Shaping a minibinder against ribosomal protein bS6

A tyrosine on a loop, offering both an aromatic ring and a hydroxyl group, is the landmark of this site on small ribosomal subunit protein bS6 from an unclassified Ignavibacteriota bacterium. Beside it lie several strands and a helix.

The target sequence is: MAERRRYETTLIINAALEDQEIDAVVSKVTKYIEDNGGEVENIKNAGRRRLAYPINKKYNGCYVHIQFLASSEFQTIYNKFLILEDTILRHLNLDLPDAMIEYRKQRDLEAGKVSTEKVEEKS

The 63-residue helical binder starts as: QSYLSIAERYFDSEEAIERLRRLIERLERDPDFGSPEILRQYEYAQTVLDVAMFFLEEAREAQ

Folding the sequences together gives this model.
């Protein structure tokens, strides 16, 4: 079995699209992940935000974060797929290592955002 | 290695963001600016900076 690793994609989607169109872009991406043997674990639509660097005179983008499991071999075809999507202004694919997951859980615990879940591993 | 140093590579380190800004400025001044290689690095650095600033802002809102 090919080993699957956890990844996080940040999509910056054209904010001029209607919400339904943005949802369709996200669904297209998650379907592509799943059709290629990946497993989507979490989707966070962080909404429309100002860009730090404008893109083609666009000053805002819609930020969507997708956490998923996939093989490392998927990343090449995935990047090509994302590049071809005109509605995606920028994308960033990063490994999401266990240490980063632990960091985020500890940060959220400090902020009081972890309501009923506990960090079960040790560090 | 602390969890904080790992996070500084990606999301919520003011120092990492400043390094990215300096890299972006250096790429803009490169005599070969406009070449495919320099443009690729430039667009990548901008994307990483946008994402890092987003996560830094999210971390601060979680306080």
């Amino acid at each position: 079995m090919a080993e699957r690793r956890r990844y996080e994609t940040t999509l910056i989607i054209n904010a001029a699209l209607e919400d339904q169109e943005i949802d369709a872009v996200v669904s297209k991406v998650t379907k592509y992940i799943e059709d290629n043997g990946g497993e989507v674990e979490n989707i966070k639509n962080a909404g429309r935000r100002r860009l730090a660097y404008p893109i083609n005179k666009k000053y805002n983008g819609c930020y969507v974060h997708i956490q998923f499991l996939a093989s490392s071999e998927f990343q090449t075809i995935y990047n090509k797929f994302l590049i071809l999507e005109d509605t995606i202004l920028r994308h960033l694919n990063l490994d999401l290592p266990d240490a980063m997951i632990e960091y985020r859980k500890q940060r959220d615990l400090e902020a009081g955002k972890v309501s009923t879940e506990k960090v079960e591993e040790k560090s | 290695q602390s969890y904080l140093s790992i996070a500084e590579r990606y999301f919520d380190s003011e120092e990492a963001i400043e390094r990215l800004r300096r890299l972006i400025e250096r790429l803009e001044r490169d005599p070969d600016f406009g070449s495919p290689e320099i443009l690729r690095q430039y667009e990548y650095a901008q994307t990483v900076l946008d994402v890092a600033m987003f996560f830094l802002e999210e971390a601060r809102e979680a306080q």

All structures and binding effects described here are predicted by computation, and none has been measured. Each round mutates the current lead, the best binder so far, and its mutations are carried forward only if the calculation favors them.

What happens when the starting binder takes glutamate 8 to phenylalanine in helix 1, with aspartate 50 to asparagine and alanine 59 to glutamate in helix 3? Predicted affinity rises, and this becomes the current lead. The starting design has no reliable placement on the target, but now binder Asn50 hydrogen bonds to the backbone of target Ala52 and Tyr53, and binder Phe8 rests on target Leu92 and Leu94. Binder Glu59 makes no lasting contact. An amide can donate hydrogen bonds where aspartate cannot, which may help, though the three effects cannot be separated.

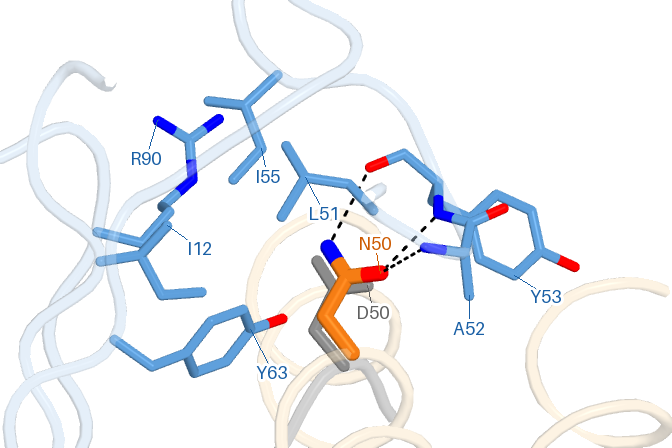
Aspartate 50 to asparagine, with the old side chain gray, the new one orange, and target residues including Ala52, Tyr53 and Tyr63 blue. Each close-up shows one of several predicted models, with close polar atoms joined by dashes; only those that persist from model to model count as bonds in the text.

What does methionine 53 to histidine, in helix 3, do alone? The variant is predicted to bind more tightly and takes over as the current lead. Both side chains lie against target Ala52, so the local contact does not explain the gain. The benefit may be indirect: binder Glu28 and Tyr42 gain hydrogen bonds to target Tyr53, and binder Glu43 meets target Arg90.

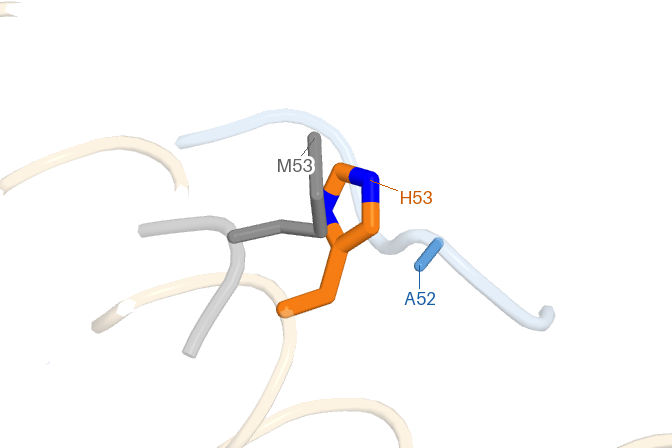
Methionine 53 to histidine, beside target Ala52.

How do arginine 9 to tyrosine in helix 1 and phenylalanine 55 to tyrosine in helix 3 fare? Predicted affinity is about level, so neither is kept. Binder Tyr9 leans on target Met100, where arginine only grazed Asp95, and binder Tyr55 adds hydrogen bonds to target Glu8 and His65. Losing the salt bridge from binder Glu61 to target Arg49 may offset these gains.

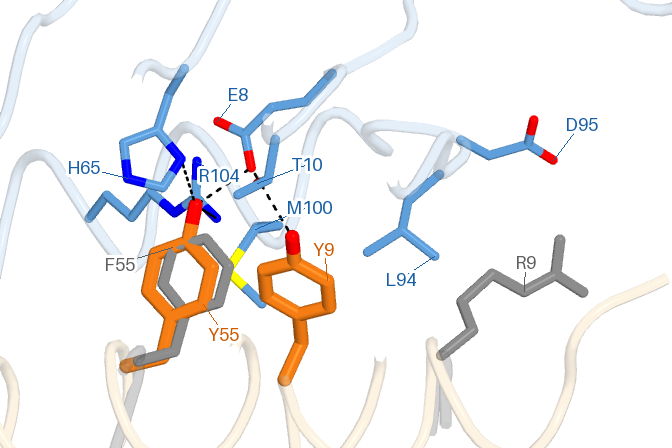
Phenylalanine 55 to tyrosine and arginine 9 to tyrosine, with target Glu8, His65 and Met100.

What comes of serine 5 to glutamine in helix 1, with glutamate 59 to aspartate? Predicted affinity falls sharply, and the binder loses its defined position. In the current lead, Ser5 only brushes target Leu94, whereas Glu59 now hydrogen bonds to target Tyr103 and pairs with Arg107. Aspartate keeps the charge but may lack the reach, although the glutamine could also be responsible.

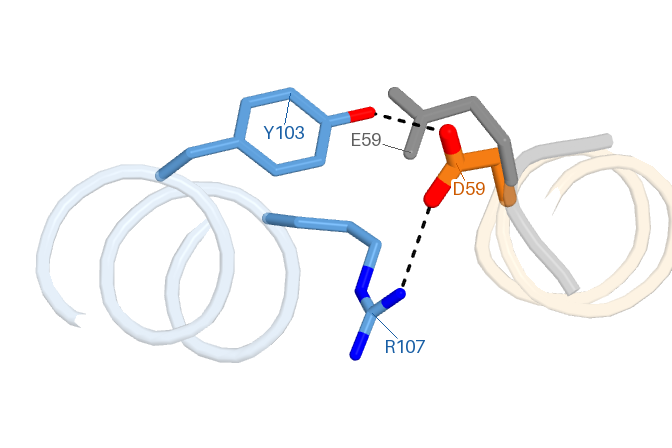
Glutamate 59 to aspartate, near target Tyr103 and Arg107.

What if helix 3 takes glutamine 46 to lysine and phenylalanine 55 to tyrosine? The pair is disfavored by the calculation. Binder Gln46 hydrogen bonds to target Arg90, and lysine replaces that bond with a likely repulsion between positive charges. Binder Tyr55 again bonds to target Glu8, while binder Tyr42 loses its bond to target Tyr53.

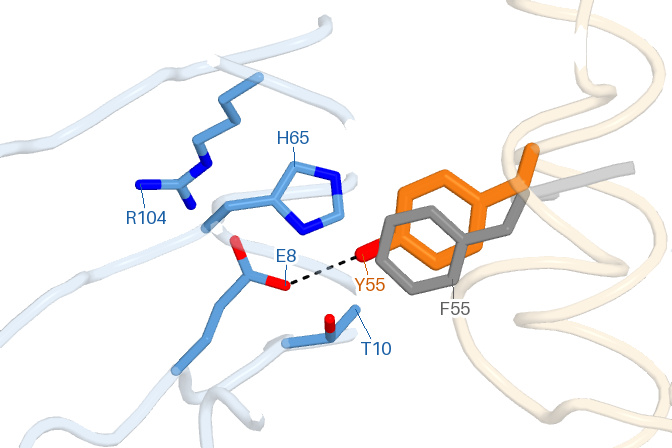
Phenylalanine 55 to tyrosine, with target Glu8, Thr10, His65 and Arg104.

How does helix 3 respond to tyrosine 44 to valine and threonine 47 to glutamine? The variant is predicted to bind far more weakly, with no dependable docking. In the current lead, Tyr44 covers target Leu92 and Thr47 hydrogen bonds to target Arg90. Shrinking one side chain while lengthening the other plausibly spoils the fit against this strand.

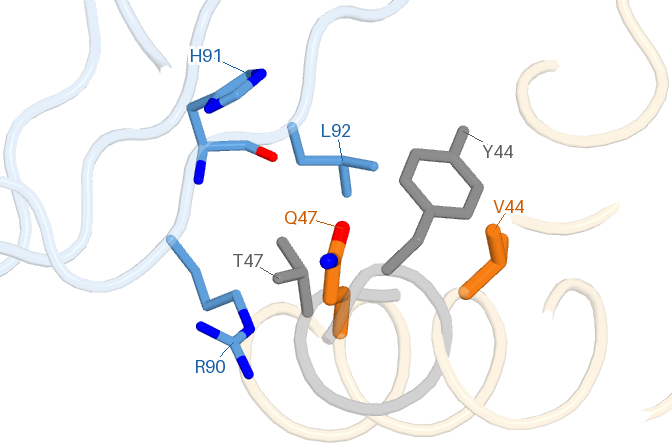
Threonine 47 to glutamine and tyrosine 44 to valine, with target Arg90, His91 and Leu92.

What follows from serine 5 to methionine, plus tyrosine 42 to phenylalanine and glutamate 57 to glutamine in helix 3? Predicted affinity falls. None of the new side chains holds a contact with the target. Binder Ser5 and Glu57 were already marginal, so the clearest loss is the hydroxyl through which binder Tyr42 bonded to target Tyr53.

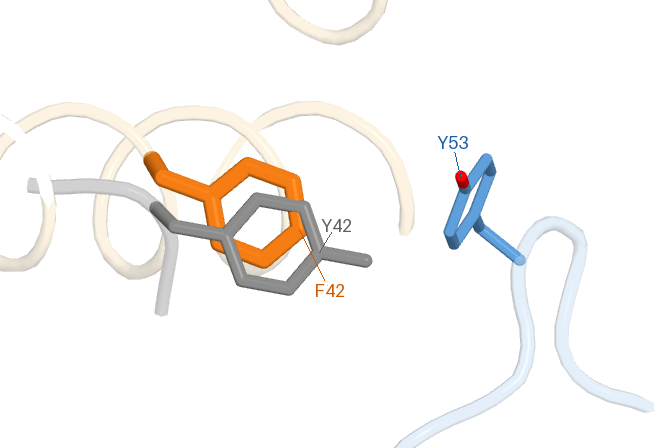
Tyrosine 42 to phenylalanine, beside target Tyr53.

Where does a round combining isoleucine 24 to leucine in helix 2, phenylalanine 55 to glutamate and glutamate 59 to leucine land? Predicted affinity hardly moves, and the current lead stays. Binder Leu24 still lies on target Tyr53, but Glu55 puts a negative charge near target Glu8, and Leu59 gives up target Tyr103 and Arg107. New contacts may compensate, including a salt bridge from binder Glu58 to target Arg49.

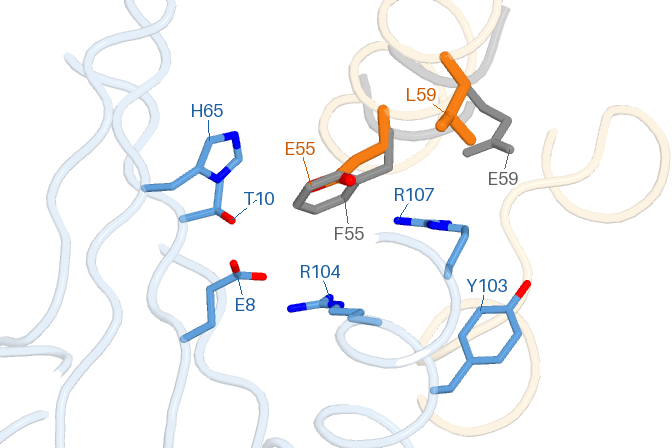
Phenylalanine 55 to glutamate and glutamate 59 to leucine, with target Glu8, His65, Tyr103 and Arg107.

What about valine 51 to arginine and phenylalanine 54 to valine, midway along helix 3? The calculation strongly disfavors them and finds no convincing arrangement. Binder Val51 nestles against target Thr10 and Leu92, where a long, charged side chain would probably fit badly. Binder Phe54 spans target Ala46, Arg49, Tyr63 and His65, and this round cannot show which replacement does the damage.

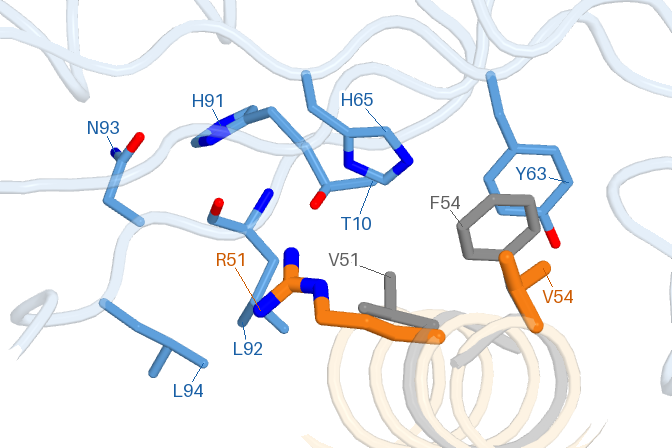
Phenylalanine 54 to valine and valine 51 to arginine, overlaid on the earlier design's pose, with target Thr10, Tyr63, His65 and Leu92.

What is the effect of tyrosine 44 to tryptophan with glutamate 61 to aspartate, near the end of helix 3? Predicted affinity falls steeply, leaving the binder's position uncertain. Tryptophan may be too bulky where binder Tyr44 meets target Leu92, or aspartate too short to keep the salt bridge from binder Glu61 to target Arg49.

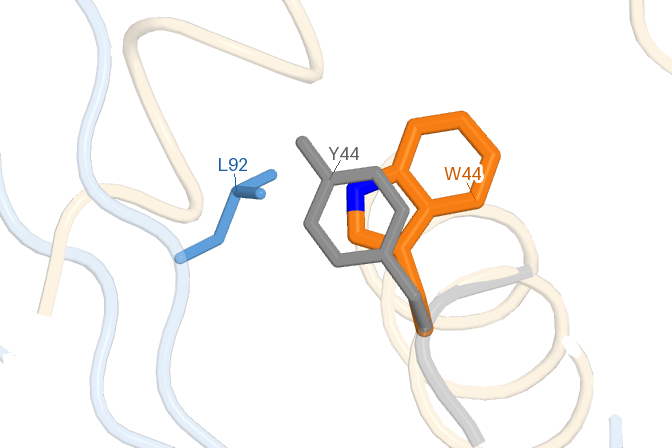
Tyrosine 44 to tryptophan, overlaid on the earlier design's pose, beside target Leu92.

How do valine 48 to isoleucine and asparagine 50 to aspartate, both in helix 3, compare with the current lead? This variant is predicted to bind much more weakly and has no settled placement. Binder Val48 only skims target Leu92, but Asn50 hydrogen bonds to the target loop's backbone at Ala52 and Tyr53. Losing the amide is the likelier cause, since the starting design also has aspartate here and also fails to settle, though neither comparison isolates it.

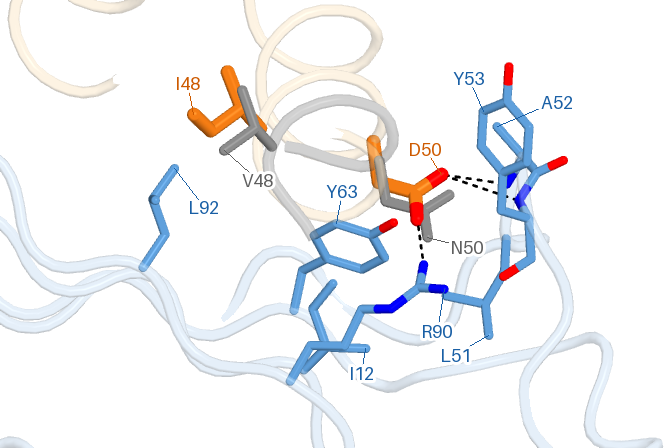
Asparagine 50 to aspartate and valine 48 to isoleucine, with target Ala52, Tyr53 and Leu92.

What do phenylalanine 55 to valine and glutamate 57 to aspartate bring? They are heavily disfavored by the calculation, which cannot place the binder reliably. The ring of binder Phe55 lies on target His65, while Glu57 scarcely reaches target Arg49. Ring loss alone is a doubtful explanation, since glutamate at 55 was tolerated in another combination. Valine and aspartate both suit helices poorly, which may contribute.

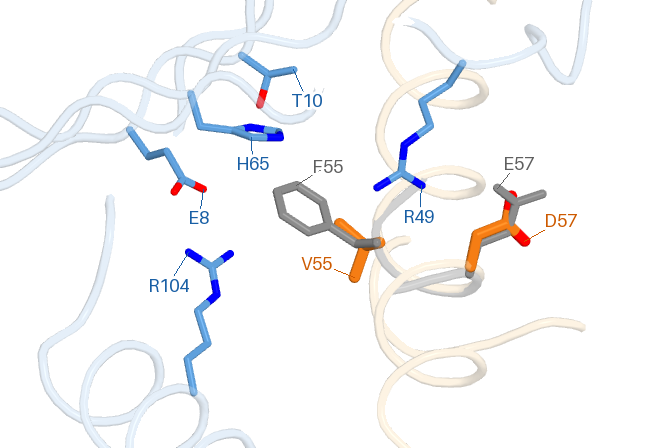
Phenylalanine 55 to valine and glutamate 57 to aspartate, overlaid on the earlier design's pose, with target Arg49 and His65.

What results from valine 48 to leucine and phenylalanine 54 to methionine? Predicted affinity falls. Binder Leu48 makes fuller contact with target Leu92, and Met54 keeps the ring's partners except target Ala46. However, the hydrogen bonds from binder Gln46 to target Arg90 and binder Glu59 to target Tyr103 disappear, perhaps outweighing a new salt bridge from binder Glu57 to target Arg49.

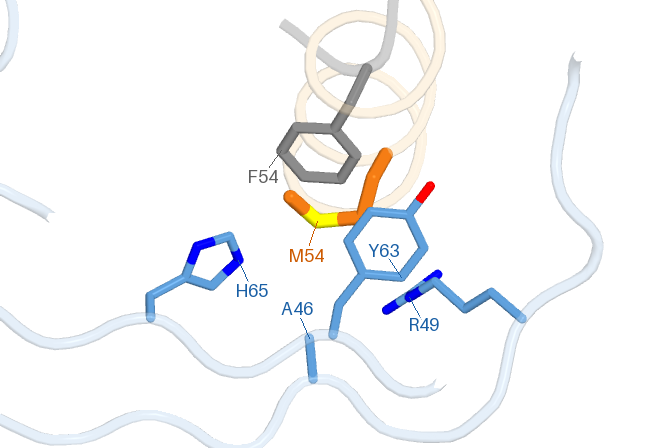
Phenylalanine 54 to methionine, with target Ala46, Arg49, Tyr63 and His65.

How does tyrosine 42 to phenylalanine fare alongside glutamate 57 to alanine? The design is predicted to bind more weakly. Without the hydroxyl, binder Phe42 merely grazes target Tyr53. Binder Ala57 finds no regular partner, and Glu61 loses its bridge to target Arg49. Both rounds with Phe42 also remove the charge at 57, so either change could carry the cost.

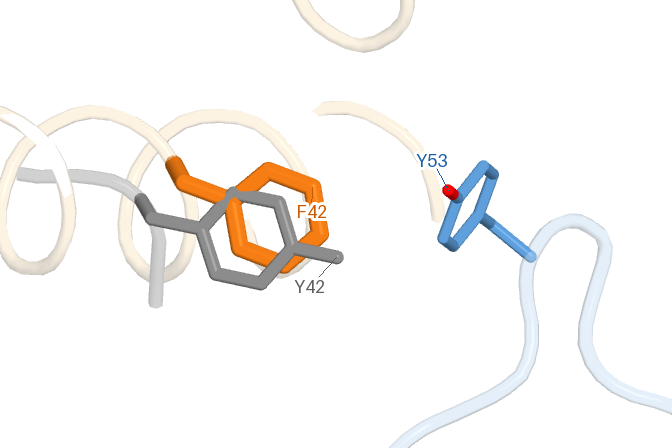
Tyrosine 42 to phenylalanine, next to target Tyr53.

What happens when phenylalanine 54 to valine is paired with phenylalanine 55 to tyrosine? Predicted affinity rises, and both mutations join the current lead. Binder Val54 keeps target Arg49 and Tyr63 but releases Ala46 and His65. Binder Tyr55 stays on target His65 and hydrogen bonds to Glu8 and Thr10. Binder Glu58 now bonds to target His65, possibly using room left by the ring at 54, and binder Glu57 pairs with target Arg49. Both mutations appeared in discarded variants, so their value seems to depend on what accompanies them.

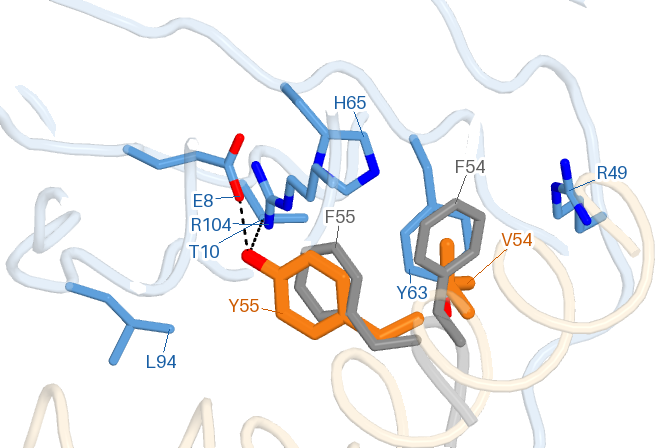
Phenylalanine 55 to tyrosine and phenylalanine 54 to valine, with target Glu8, Thr10, Arg49, Tyr63 and His65.

What of arginine 21 to glutamate in helix 2 and leucine 49 to alanine in helix 3? The pair is favored by the calculation and is carried forward. Binder Arg21 bonded to the backbone of target Ala52, whereas Glu21 lies against target Tyr53, as does Ala49. The binder shifts, bringing its Asn50 against that ring too and drawing its Ala62 off target Arg107. Trimming the leucine may let the target's tyrosine sit more snugly, though neither mutation is tested alone.

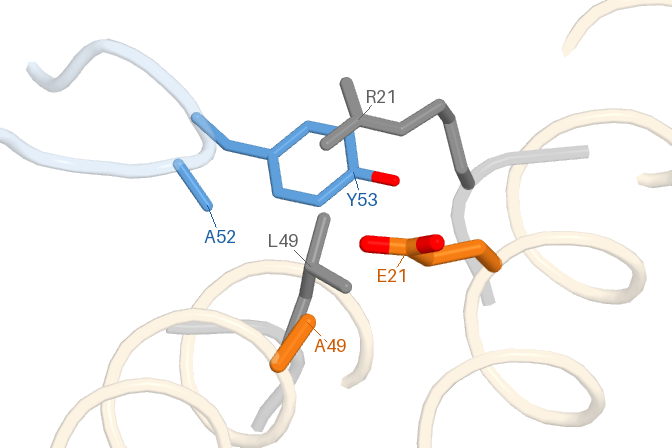
Leucine 49 to alanine and arginine 21 to glutamate, with target Ala52 and Tyr53.

What do serine 5 to arginine and arginine 9 to tyrosine do in helix 1? Predicted binding is essentially unchanged, and the current lead stands. Binder position 5 has no stable contact with either side chain. Binder Tyr9 meets target Pro97 and Ala62 regains target Arg107, but these peripheral contacts appear to add little.

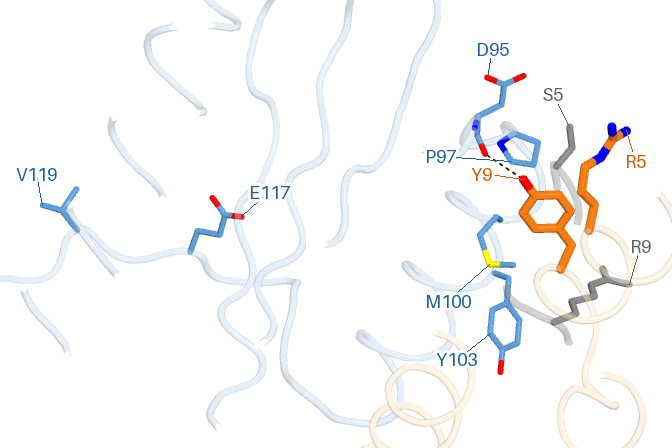
Arginine 9 to tyrosine and serine 5 to arginine, with target Asp95, Pro97 and Met100.

How does helix 1 take tyrosine 10 to tryptophan, phenylalanine 11 to tyrosine and aspartate 12 to arginine? The calculation shows no clear preference, so they are set aside. Binder position 10 remains without a steady partner, Tyr11 loses the contact with target Leu94, and Arg12 approaches the like charge of target Arg104. Tolerance of these changes suggests that this stretch contributes little to the interface.

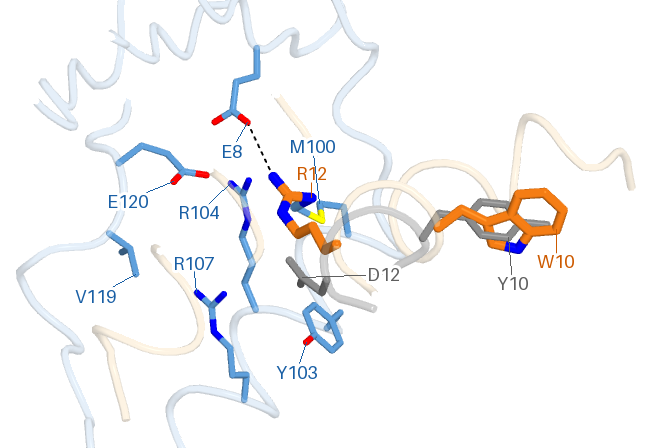
Tyrosine 10 to tryptophan and aspartate 12 to arginine, with target Met100, Tyr103 and Arg104.

The best design overall is the one from the sixteenth round: QSYLSIAFRYFDSEEAIERLERLIERLERDPDFGSPEILRQYEYAQTVANVAHVYLEEEREAQ

It carries Phe8, Glu21, Ala49, Asn50, His53, Val54, Tyr55 and Glu59. It is predicted to bind far more tightly than the starting design, with a confidently modelled interface.

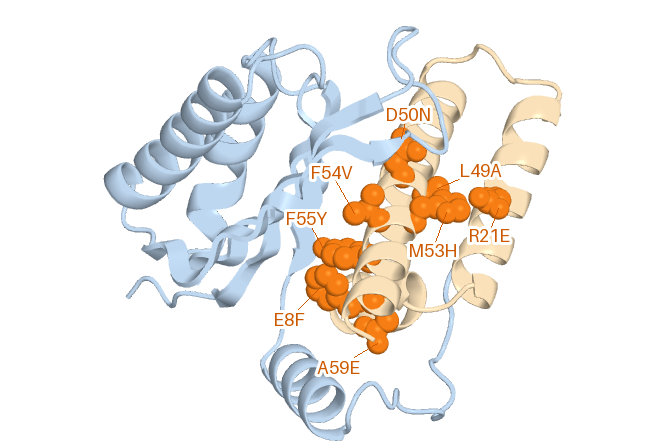
The final complex, with the target pale blue, the binder pale orange and side chains that differ from the start as orange spheres.

The predictions favor a binder whose helix 3 carries the interface. At the target's loop, they favor an amide at binder position 50 to bond with the backbone and histidine at 53 against target Ala52, while binder Glu21, Ile24, Gln46 and a small Ala49 surround target Tyr53. Along the strands, the preferred binder keeps Tyr44 and a compact, nonpolar Val51 on target Leu92, and a short Thr47 by target Arg90. It pairs valine at 54 with tyrosine at 55, whose hydroxyl reaches target Glu8 and Thr10. Binder glutamates at 57 and 61 meet target Arg49, while those at 58 and 59 meet target His65 and Arg107, respectively.

The changes to avoid come from combined mutations, so each is only a suspect. The calculation disfavors binders with positive charge at 46 or 51, aspartate at 50, 57, 59 or 61, valine or tryptophan at 44, glutamine at 47, valine at 55, or phenylalanine at 42 together with an uncharged residue at 57.